The target is RibD, a bacterial enzyme of riboflavin biosynthesis.

Target sequence: MPHEEFMHAALKLARKGLGRTSPNPAVGSVIVKGGRIISSGYHSRAGMPHAEIKALSGAGDLSGATLYVTLEPCCHFGRTPPCTDSIISSGIKEVVVGTLDPNPRVAGKGIAALRRSGINITTGVLRDECASLNEAYNIYIRRKTPFITLKLAMSLDGRIATKAGESKWITCVEARKEVHRLRSMNDAVMVGSGTLLEDDPELSVRLVRGKSPVRVVLDSTLSLPASAKVYNGVKAGRARLIILTGQKTGRKKIAQAEALGAEVIKVSASRDGLSIKAVMRGLGKREITSVLVEGGGRLAASLIKAGLVDKYIFYYGPVIIGGDGLPSIAALGIKGLSRAPGLTAIKARTIGSCISVECYPAKGR

The starting design is an 80-residue helical minibinder: SREELFRSLLRIYRIIKRRGVSREELDRELERLGGSNEELRRIAERYRRYRRRRPPESHIWFLLMRFGGANEETYREVRR

Here is the predicted structure of the unmutated complex.
């Protein structure tokens, strides 16, 4: 039996749930009998049946069948019974698992429960691919703060705007469509007040099909005008807006934003702005598991200095702006190259007329 | 019918989820479940083996997904 072939099919199914399952991980499952897939399922969104249950419920006779699942089945009661109980009840005798669940409440217990019932377990099939599917969940479930992706769009020489502040459009339409896909894959999209005042972004998914994220605005003084596009659809319940502001922000301003439908969170602030750690704790408490940060050079620098960036995505447009353009990342205070934050796992590709670079912070820095 | 099976199982599921339900009340419902349908009778007999405690919630949940389908409509009905 080519376990990898069938686990790859389960992974393909799991990807259909990406961007929709939060705070739950994306999971896929197939049931194989006689060398072919006889049933399948994926987790479509939080509150809906799990992938294993969908696959099992759609299958006929399960004698001699093998269940493939990308993530360790849950073993605890929530709103629904644990998947391990349903697997055992189905009469399945062989289960193949992609990766263990990093959730401390599950962490090997699901596997143990299945083994105790006499089910033959194989683990680790396409382990890395299965784990990487849920990189945001993997961090969030232990850390309780969101996985942070910093996305920057710039000229080939690293500038986000000309000296005069002109920025539209440095990157090609294909790259801009990719940013909208990134928005749909993250629970929230975040910007600082500078980006709001200059660009008046809506922070929605418009250029591709997909769910729009929660809109998150960092605004220490709550300077955001009532006419800002980020409020569009919020009062009507079509969008969700969270504004993080300083402790000294007056009650009248907060009430005005709340009347427009926004949720306002007060966080500690210093001379350098809002505490970015306090911001992320507040979002984590609201079950926001992933955040796409769409720049501003100052917000980017704040995140990098705090060691809070989990993933970087850079888009380079085919133009040169020069040294008098606005830098993509504000000053970091790096005095020697040995102290510069390192990047690893670099993947570069062309997208339209642009270059996309995805990378991660180097471990230990 | 499949719908009748689903509704019978849903009634049992709701009884099992209630706290303080007597074993006698549960046994009466299991007897009704086993009436004229052989598959339901097999289910009811399996549940009778749990003499000191209620039948496993998880197994009935699984059967509800099989008879109603693992879909939004079924999930909404069961959660009610």
């Amino acid at each position: 039996m080519p376990h990898e072939e069938f686990m790859h099919a389960a992974l393909k199914l799991a990807r259909k749930g990406l961007g929709r399952t939060s705070p739950n991980p994306a999971v896929g499952s197939v049931i194989v009998k006689g060398g072919r897939i006889i049933s399948s399922g994926y987790h479509s969104r939080a509150g809906m049946p799990h992938a294993e249950i969908k696959a099992l419920s759609g299958a006929g006779d399960l004698s001699g069948a093998t269940l493939y699942v990308t993530l360790e089945p849950c073993c605890h009661f929530g709103r629904t019974p644990p998947c391990t109980d349903s697997i055992i009840s189905s009469g399945i005798k062989e289960v193949v698992v992609g990766t263990l669940d990093p959730n401390p409440r599950v962490a090997g217990k699901g596997i143990a429960a299945l083994r105790r019932s006499g089910i033959n377990i194989t683990t680790g099939v396409l382990r890395d691919e299965c784990a990487s599917l849920n990189e945001a969940y993997n961090i969030y479930i232990r850390r309780k703060t969101p996985f942070i992706t910093l996305k920057l769009a710039m000229s080939l020489d690293g500038r986000i705007a000309t000296k005069a502040g002109e920025s539209k459009w440095i990157t090609c339409v294909e790259a801009r469509k990719e940013v909208h896909r990134l928005r749909s894959m993250n629970d929230a999209v975040m910007v600082g007040s500078g980006t709001l005042l200059e660009d008046d972004p809506e922070l929605s998914v418009r250029l591709v099909r997909g769910k729009s994220p929660v809109r998150v605005v960092l605004d220490s003084t709550l300077s955001l005008p009532a006419s800002a596009k980020v409020y569009n659809g919020v009062k009507a319940g079509r969008a969700r807006l969270i504004i993080l502001t300083g402790q000294k922000t007056g009650r009248k301003k907060i009430a005005q934003a709340e009347a427009l439908g926004a949720e306002v969170i007060k966080v500690s602030a210093s001379r350098d702005g809002l505490s970015i750690k306090a911001v992320m704790r507040g979002l984590g408490k609201r079950e926001i598991t992933s955040v796409l940060v769409e720049g501003g050079g100052r917000l980017a620098a704040s995140l990098i200095k705090a060691g809070l960036v989990d993933k970087y995505i850079f888009y380079y447009g085919p133009v040169i702006i020069g040294g008098d353009g606005l830098p993509s990342i504000a000053a970091l205070g790096i005095k020697g190259l040995s102290r510069a934050p390192g990047l690893t796992a670099i993947k570069a590709r062309t997208i339209g007329s642009c270059i996309s670079v995805e990378c991660y912070p180097a471990k230990g820095r | 019918s499949r719908e009748e099976l689903f509704r019978s199982l849903l009634r049992i599921y709701r009884i099992i989820k209630r706290r303080g339900v007597s074993r006698e009340e549960l046994d009466r419902e299991l007897e009704r479940l086993g009436g004229s349908n052989e598959e339901l009778r097999r289910i009811a007999e399996r549940y009778r083996r749990y003499r000191r405690r209620r039948p496993p919630e998880s197994h009935i949940w699984f059967l509800l997904m099989r008879f109603g389908g693992a879909n939004e409509e079924t999930y909404r009905e069961v959660r009610r």

The site on RibD spans two short helices, one bearing Ile53 to Ser57 and the other Asp85 to Ser90, together with the loops containing Arg45 to Pro49 and Phe77 to Pro82. The binder faces it mainly with its fourth and fifth helices. All structures here are computed, and so is every verdict on whether a replacement strengthens, weakens or maintains binding; nothing is measured. Each mutant is built on and compared with the baseline, the best design up to that point.

## Mutant 1: E57L and A70L

The binder's Glu57, in helix 4, rests against target Phe77 and Pro81, while its Ala70, in the following loop, nestles among target Pro49, Ile53 and Lys54. With leucine at both positions, the mutant is predicted to bind more weakly. It has no reliable modelled placement, so its contacts are unknown. Leucine may be too bulky for the space alanine occupies, but either replacement could be responsible.

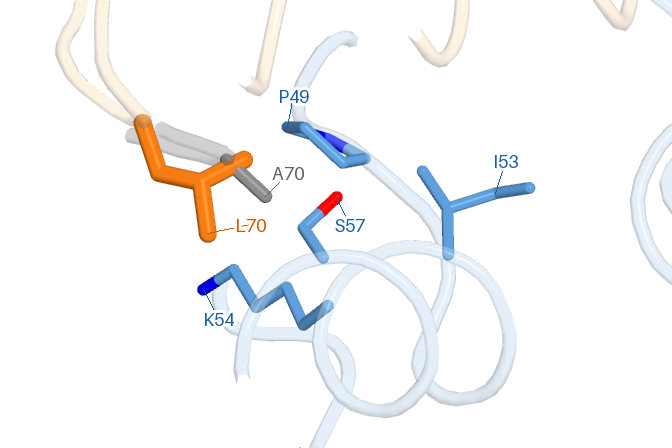
A70L beside target Pro49, Ile53 and Lys54, with the old side chain in gray, the new one in orange and target residues in blue. Dashes in these pictures mark polar contacts in a single prediction; the description keeps to bonds found in a majority of the models.

## Mutant 2: Y13V and R66N

Binder Tyr13, in helix 1, only grazes target Pro81, and binder Arg66, in helix 4, just reaches target Leu56 and Ser57. Replacing both brings a large predicted loss. The resulting complex is uncertain, and such marginal contacts hardly explain the drop. Valine and asparagine both favor helices less than most residues do, so the binder's own fold may suffer.

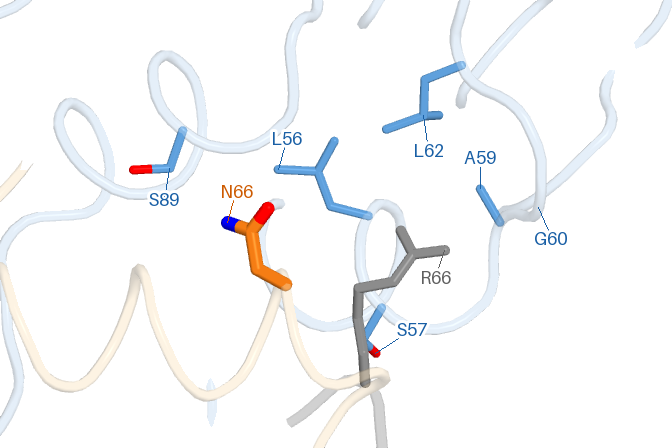
R66N laid onto the baseline's pose, near target Leu56, Ser57 and Ala59.

## Mutant 3: E72K

Glu72, in the binder's fifth helix, forms a salt bridge with target Arg45 and lies against target Met48. Predicted binding is reduced with lysine here. No dependable pose emerges, but the likely cause is the loss of the salt bridge, perhaps compounded by placing a positive charge beside the arginine.

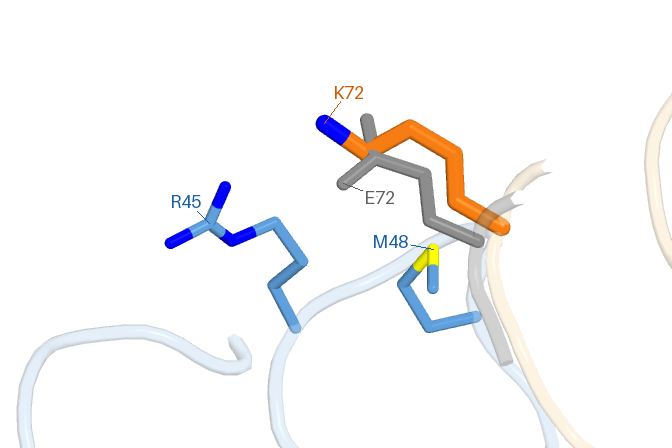
E72K with target Arg45 and Met48.

## Mutant 4: E72D

This replacement keeps the negative charge that binder Glu72 offers target Arg45, on a side chain one methylene shorter. The result is a predicted loss, and the new contacts cannot be assigned with confidence. Taken with E72K, it suggests that charge alone is insufficient: glutamate's length probably lets it reach Arg45 while also covering target Met48.

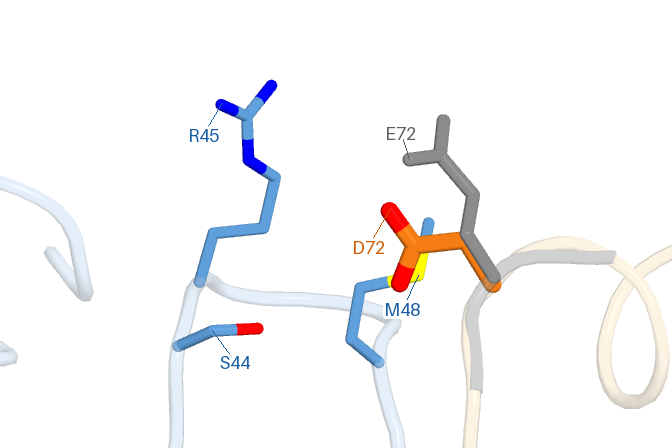
E72D with target Ser44, Arg45 and Met48.

## Mutant 5: M65R

Binder Met65 extends from helix 4 onto target Ile53. The arginine mutant is predicted to bind much more weakly, with no clear position on the target. Arginine is long and flexible like methionine, but its charged tip is costly to remove from water, and an isoleucine surface presumably offers nothing in return.

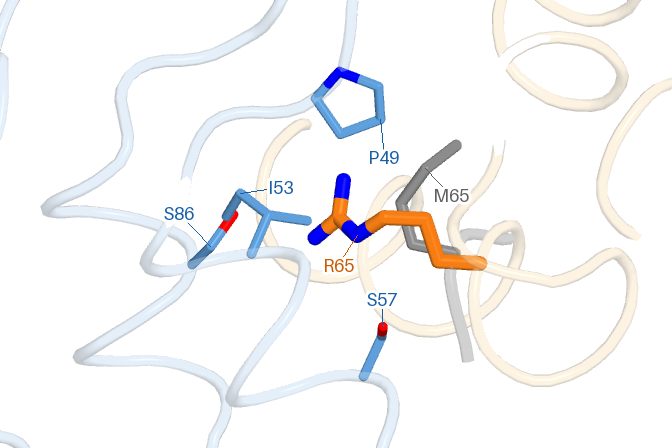
M65R superimposed on the baseline's pose, with target Pro49, Ile53, Ser57 and Ser86.

## Mutant 6: H59W and R66T

Both positions lie in binder helix 4, where His59 leans on target Ser89 and Arg66 brushes target Leu56 and Ser57. Predicted binding is essentially unchanged, and the starting design remains the baseline.

Trp59 only skims Ser89, and Thr66 makes no persistent contact. Elsewhere, binder Tyr47 and Tyr50 meet target Ser90 and Gly91 respectively, and binder Arg54 forms a salt bridge with target Asp85. These additions may offset what the replaced side chains give up.

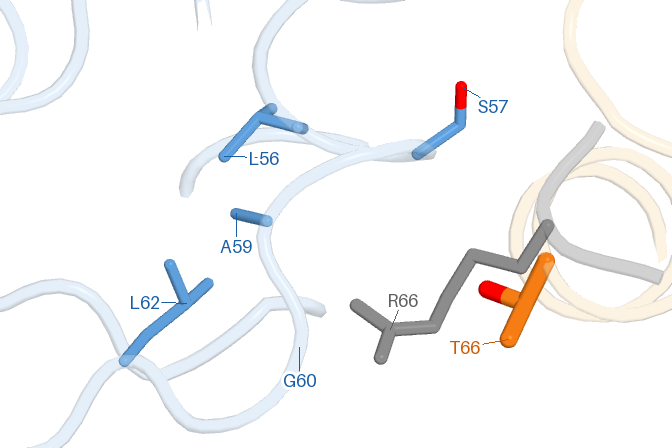
R66T near target Leu56, Ser57 and Gly60.

## Mutant 7: R79L

The binder's Arg79, in helix 5, sits close to a target arginine that happens to share its number. Leucine gives a predicted gain, and R79L is carried forward.

Leu79 lies against target Arg79 and Thr80 and makes a backbone hydrogen bond with that arginine. Binder Phe62 also picks up contact with target Ser89. The replacement probably helps by removing repulsion between like charges and by supplying a nonpolar surface that suits the arginine's aliphatic stem and the threonine's methyl group.

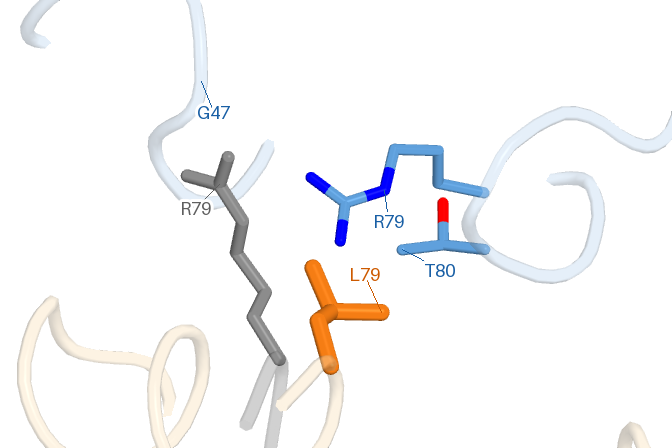
Binder replacement R79L beside target Gly47, Arg79 and Thr80.

## Mutant 8: R54P and F62N

Binder Arg54, in the loop before helix 4, has no lasting contact in the baseline, whereas Phe62, within that helix, covers target Leu56, Ser89 and Ser90. This double mutant is predicted to bind more tightly and becomes the baseline.

Asn62 sits against target Ser86 and hydrogen-bonds to its side chain and backbone. Binder Ser58 trades its hydrogen bond with the side chain of target Asp85 for bonds to that residue's backbone and to Ser89, while binder Ala70 leaves target Ile53. Pro54 has no steady partner but may stiffen the loop. This comparison cannot divide the credit between the replacements.

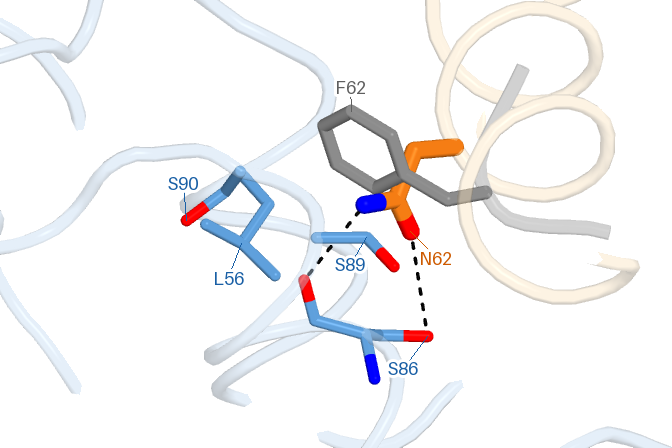
F62N among target Leu56, Ser86, Ser89 and Ser90.

## Mutant 9: W61L

Trp61, in binder helix 4, lies across target Thr80 and Pro81. With leucine, predicted binding is sharply reduced, and no trustworthy arrangement of the complex is found. Aromatic rings stack well against proline, and leucine probably lacks the breadth and flat face needed to cover this loop.

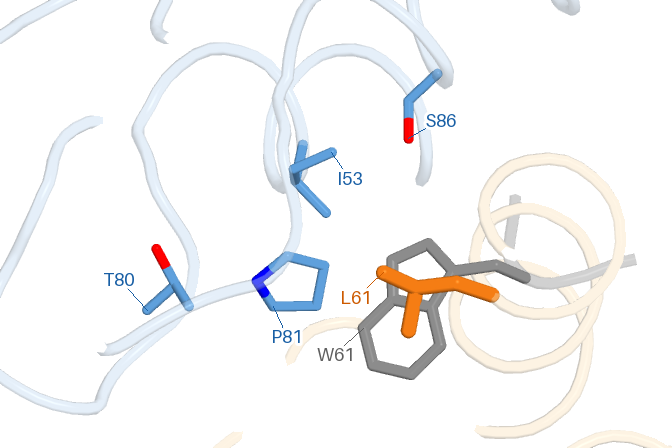
W61L with target Ile53, Thr80, Pro81 and Ser86.

## Mutant 10: R66T and A70N

In the current baseline, binder Arg66 lightly touches target Ser57, Ala59 and Gly60, and binder Ala70 fits against target Pro49 and Lys54. A large predicted loss follows, leaving the binder's placement unresolved. Suspicion falls on position 70, since R66T is tolerated in mutant 6 and both mutants that enlarge Ala70 fare poorly. Crowding there is plausible, though neither mutant tests it alone.

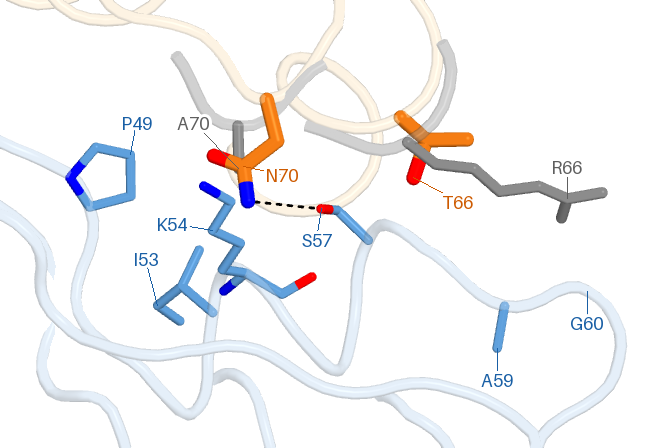
A70N and R66T with target Pro49, Lys54, Ser57 and Gly60.

## Mutant 11: M65I

Here binder Met65, the partner of target Ile53, becomes another hydrophobic residue of similar size. The mutant is predicted to bind far more weakly, and its contacts are undetermined. Since arginine and isoleucine both fare badly, the position seems to need a side chain that is at once nonpolar and slender. Isoleucine branches next to the backbone and may be unable to follow methionine's path to the target.

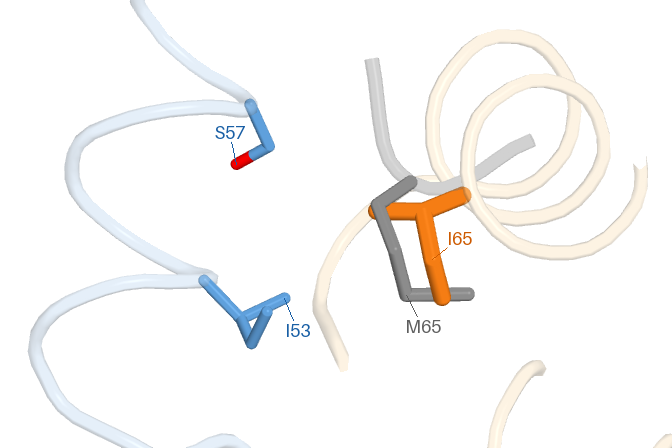
M65I beside target Ile53 and Ser57.

## Mutant 12: L79V

Binder Leu79 contacts target Arg79 and Thr80 and has a backbone hydrogen bond with the former. Shortening it to valine causes a large predicted loss. Val79 still touches the arginine, but the Thr80 contact and the hydrogen bond are gone. This suggests that leucine contributes more than the absence of a positive charge: its reach, and perhaps its greater preference for helices, also matter.

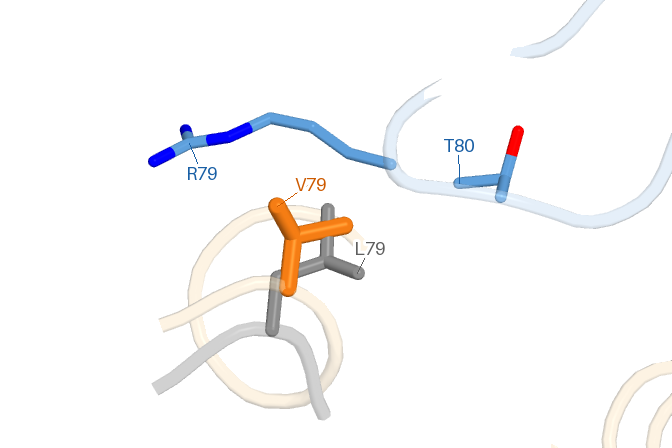
L79V with target Arg79 and Thr80.

## Mutant 13: I15E and Y50M

Neither binder Ile15, in helix 1, nor binder Tyr50, in the loop after helix 3, holds a steady contact with the target. Predicted binding is greatly improved, and both replacements join the baseline.

Met50 settles against target Ile88 and Ser89, while Glu15 stays out of the interface. Binder Arg46 now hydrogen-bonds to the backbone of target Ser90 and touches Gly91. On the other hand, binder Arg52 approaches the like-charged target Arg116, binder Glu57 leaves target Pro81, and binder Ser58 loses its bonds to target Asp85 and Ser89. The wider interface plausibly outweighs these costs, although Glu15 could also contribute through the fold or by tempering the binder's strong positive charge.

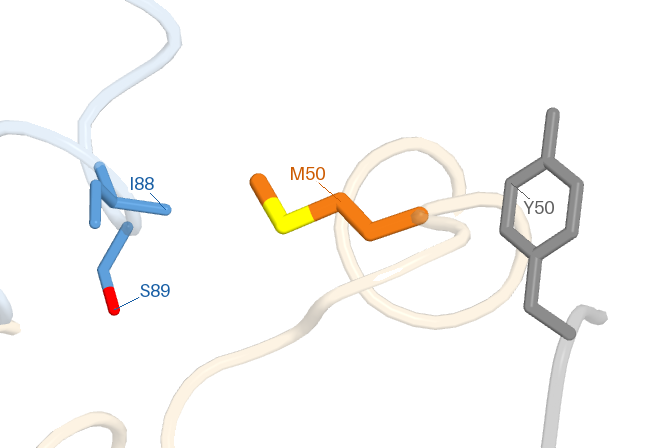
Y50M beside target Ile88 and Ser89, with the previous binder laid onto the new pose.

## Mutant 14: R23N and W61Y

Binder Arg23, in helix 2, has no regular target partner, and binder Trp61 covers target Thr80 and Pro81. The pair of replacements produces a predicted loss and is not kept.

Asn23 likewise has no partner. Tyr61 retains both contacts and adds target Ile53, and binder Glu57 regains Pro81, but binder Leu79 slips off Thr80. The contacts do not clearly account for the result. A smaller ring may cover the loop less fully, in keeping with W61L, but an effect of R23N cannot be excluded.

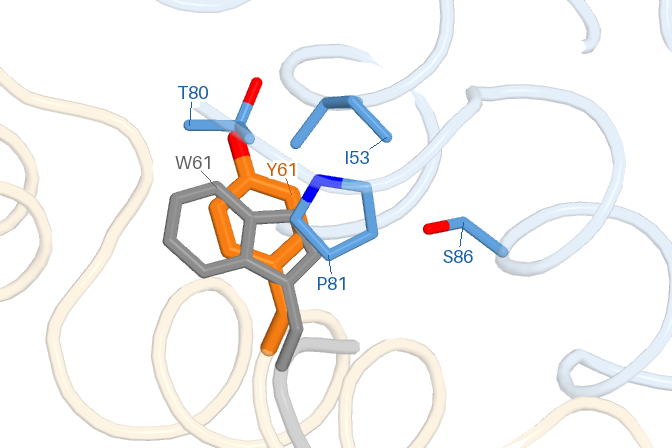
W61Y with target Ile53, Thr80 and Pro81.

## Mutant 15: N71M

Asn71, in the loop joining binder helices 4 and 5, makes only glancing contact with target Pro49. Methionine here leaves predicted binding greatly reduced, without a credible pose. So slight a contact is unlikely to be the explanation. Asparagine often shapes turns and caps the start of a helix, so it may position its binder neighbors Ala70 and Glu72.

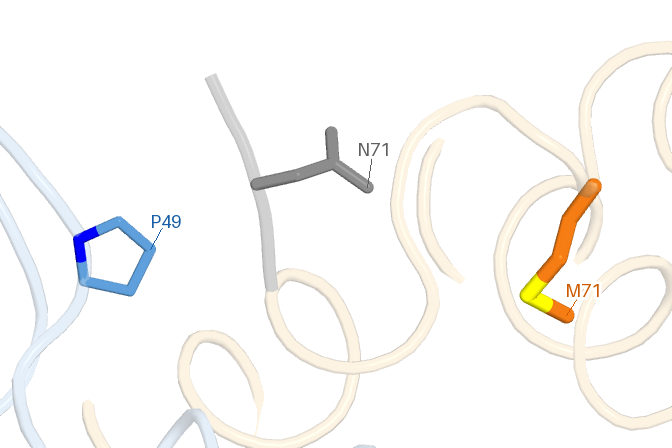
N71M overlaid on the baseline's pose, next to target Pro49.

## Mutant 16: N62F

Binder Asn62 now rests on target Ser86 and Ser89 without its earlier hydrogen bonds, and this replacement restores the starting residue. The mutant is predicted to bind more tightly and is retained.

Phe62 keeps both contacts and extends to target Ser90. Binder Pro55 meets target Phe77, while binder Met50 loses Ser89. The ring probably covers this helix face better than an asparagine that no longer bonds to it. This casts doubt on F62N as the source of the predicted gain in mutant 8, although the background has since changed and R54P is never tested alone.

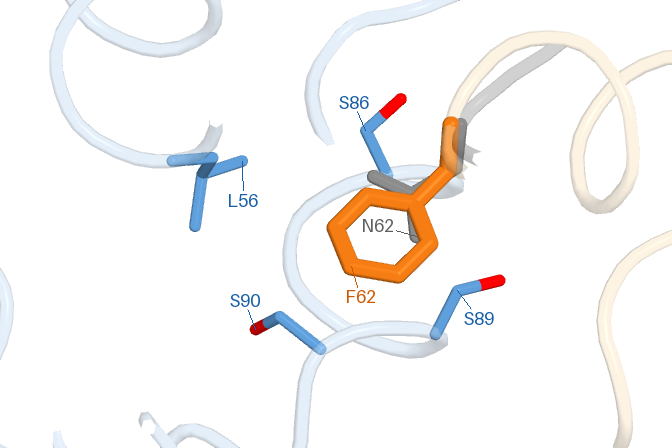
N62F among target Leu56, Ser86, Ser89 and Ser90.

## The resulting design

The best design overall is mutant 16: SREELFRSLLRIYREIKRRGVSREELDRELERLGGSNEELRRIAERYRRMRRRPPPESHIWFLLMRFGGANEETYREVLR

It differs from the start by I15E, Y50M, R54P and R79L, has a confidently modelled interface, and is predicted to bind much more tightly.

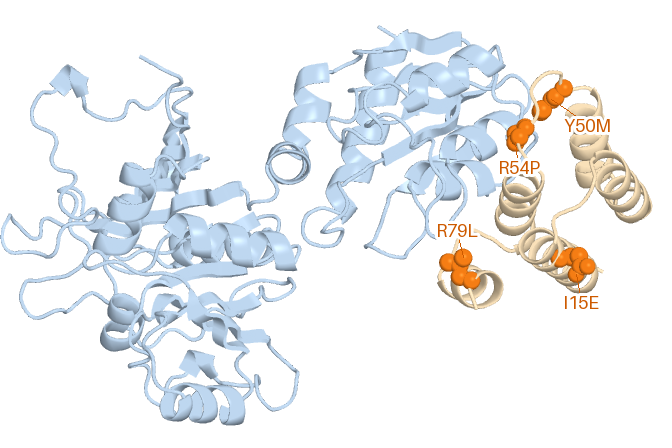
The whole final complex, with the target in pale blue, the binder in pale orange and side chains that differ from the start as orange spheres.

## What RibD wants from a binder

Along binder helix 4, the predictions favor a broad aromatic Trp61 over target Thr80 and Pro81, a flexible, nonpolar Met65 on target Ile53 and, in the final background, Phe62 across target Ser86, Ser89 and Ser90. In helix 5, they favor the full length of Glu72 opposite target Arg45, and an uncharged Leu79 long enough to reach target Thr80.

Support for the loops comes mostly from paired replacements and is less certain. It points to binder Met50 and Pro54, which both end up against target Ile88, and to a small Ala70. Glu15 accompanies Met50 without a known role. Binder Asn71 appears worth keeping despite its minimal contact, as may be Arg66, which in the final complex hydrogen-bonds to the backbone of target Leu56, Gly58 and Gly60.

The predictions disfavor positive charges facing target Arg45 or Arg79, and a charged side chain on target Ile53. They also disfavor the seemingly conservative E72D, M65I and L79V: at this site, a side chain appears to need matching length and shape as well as matching chemistry.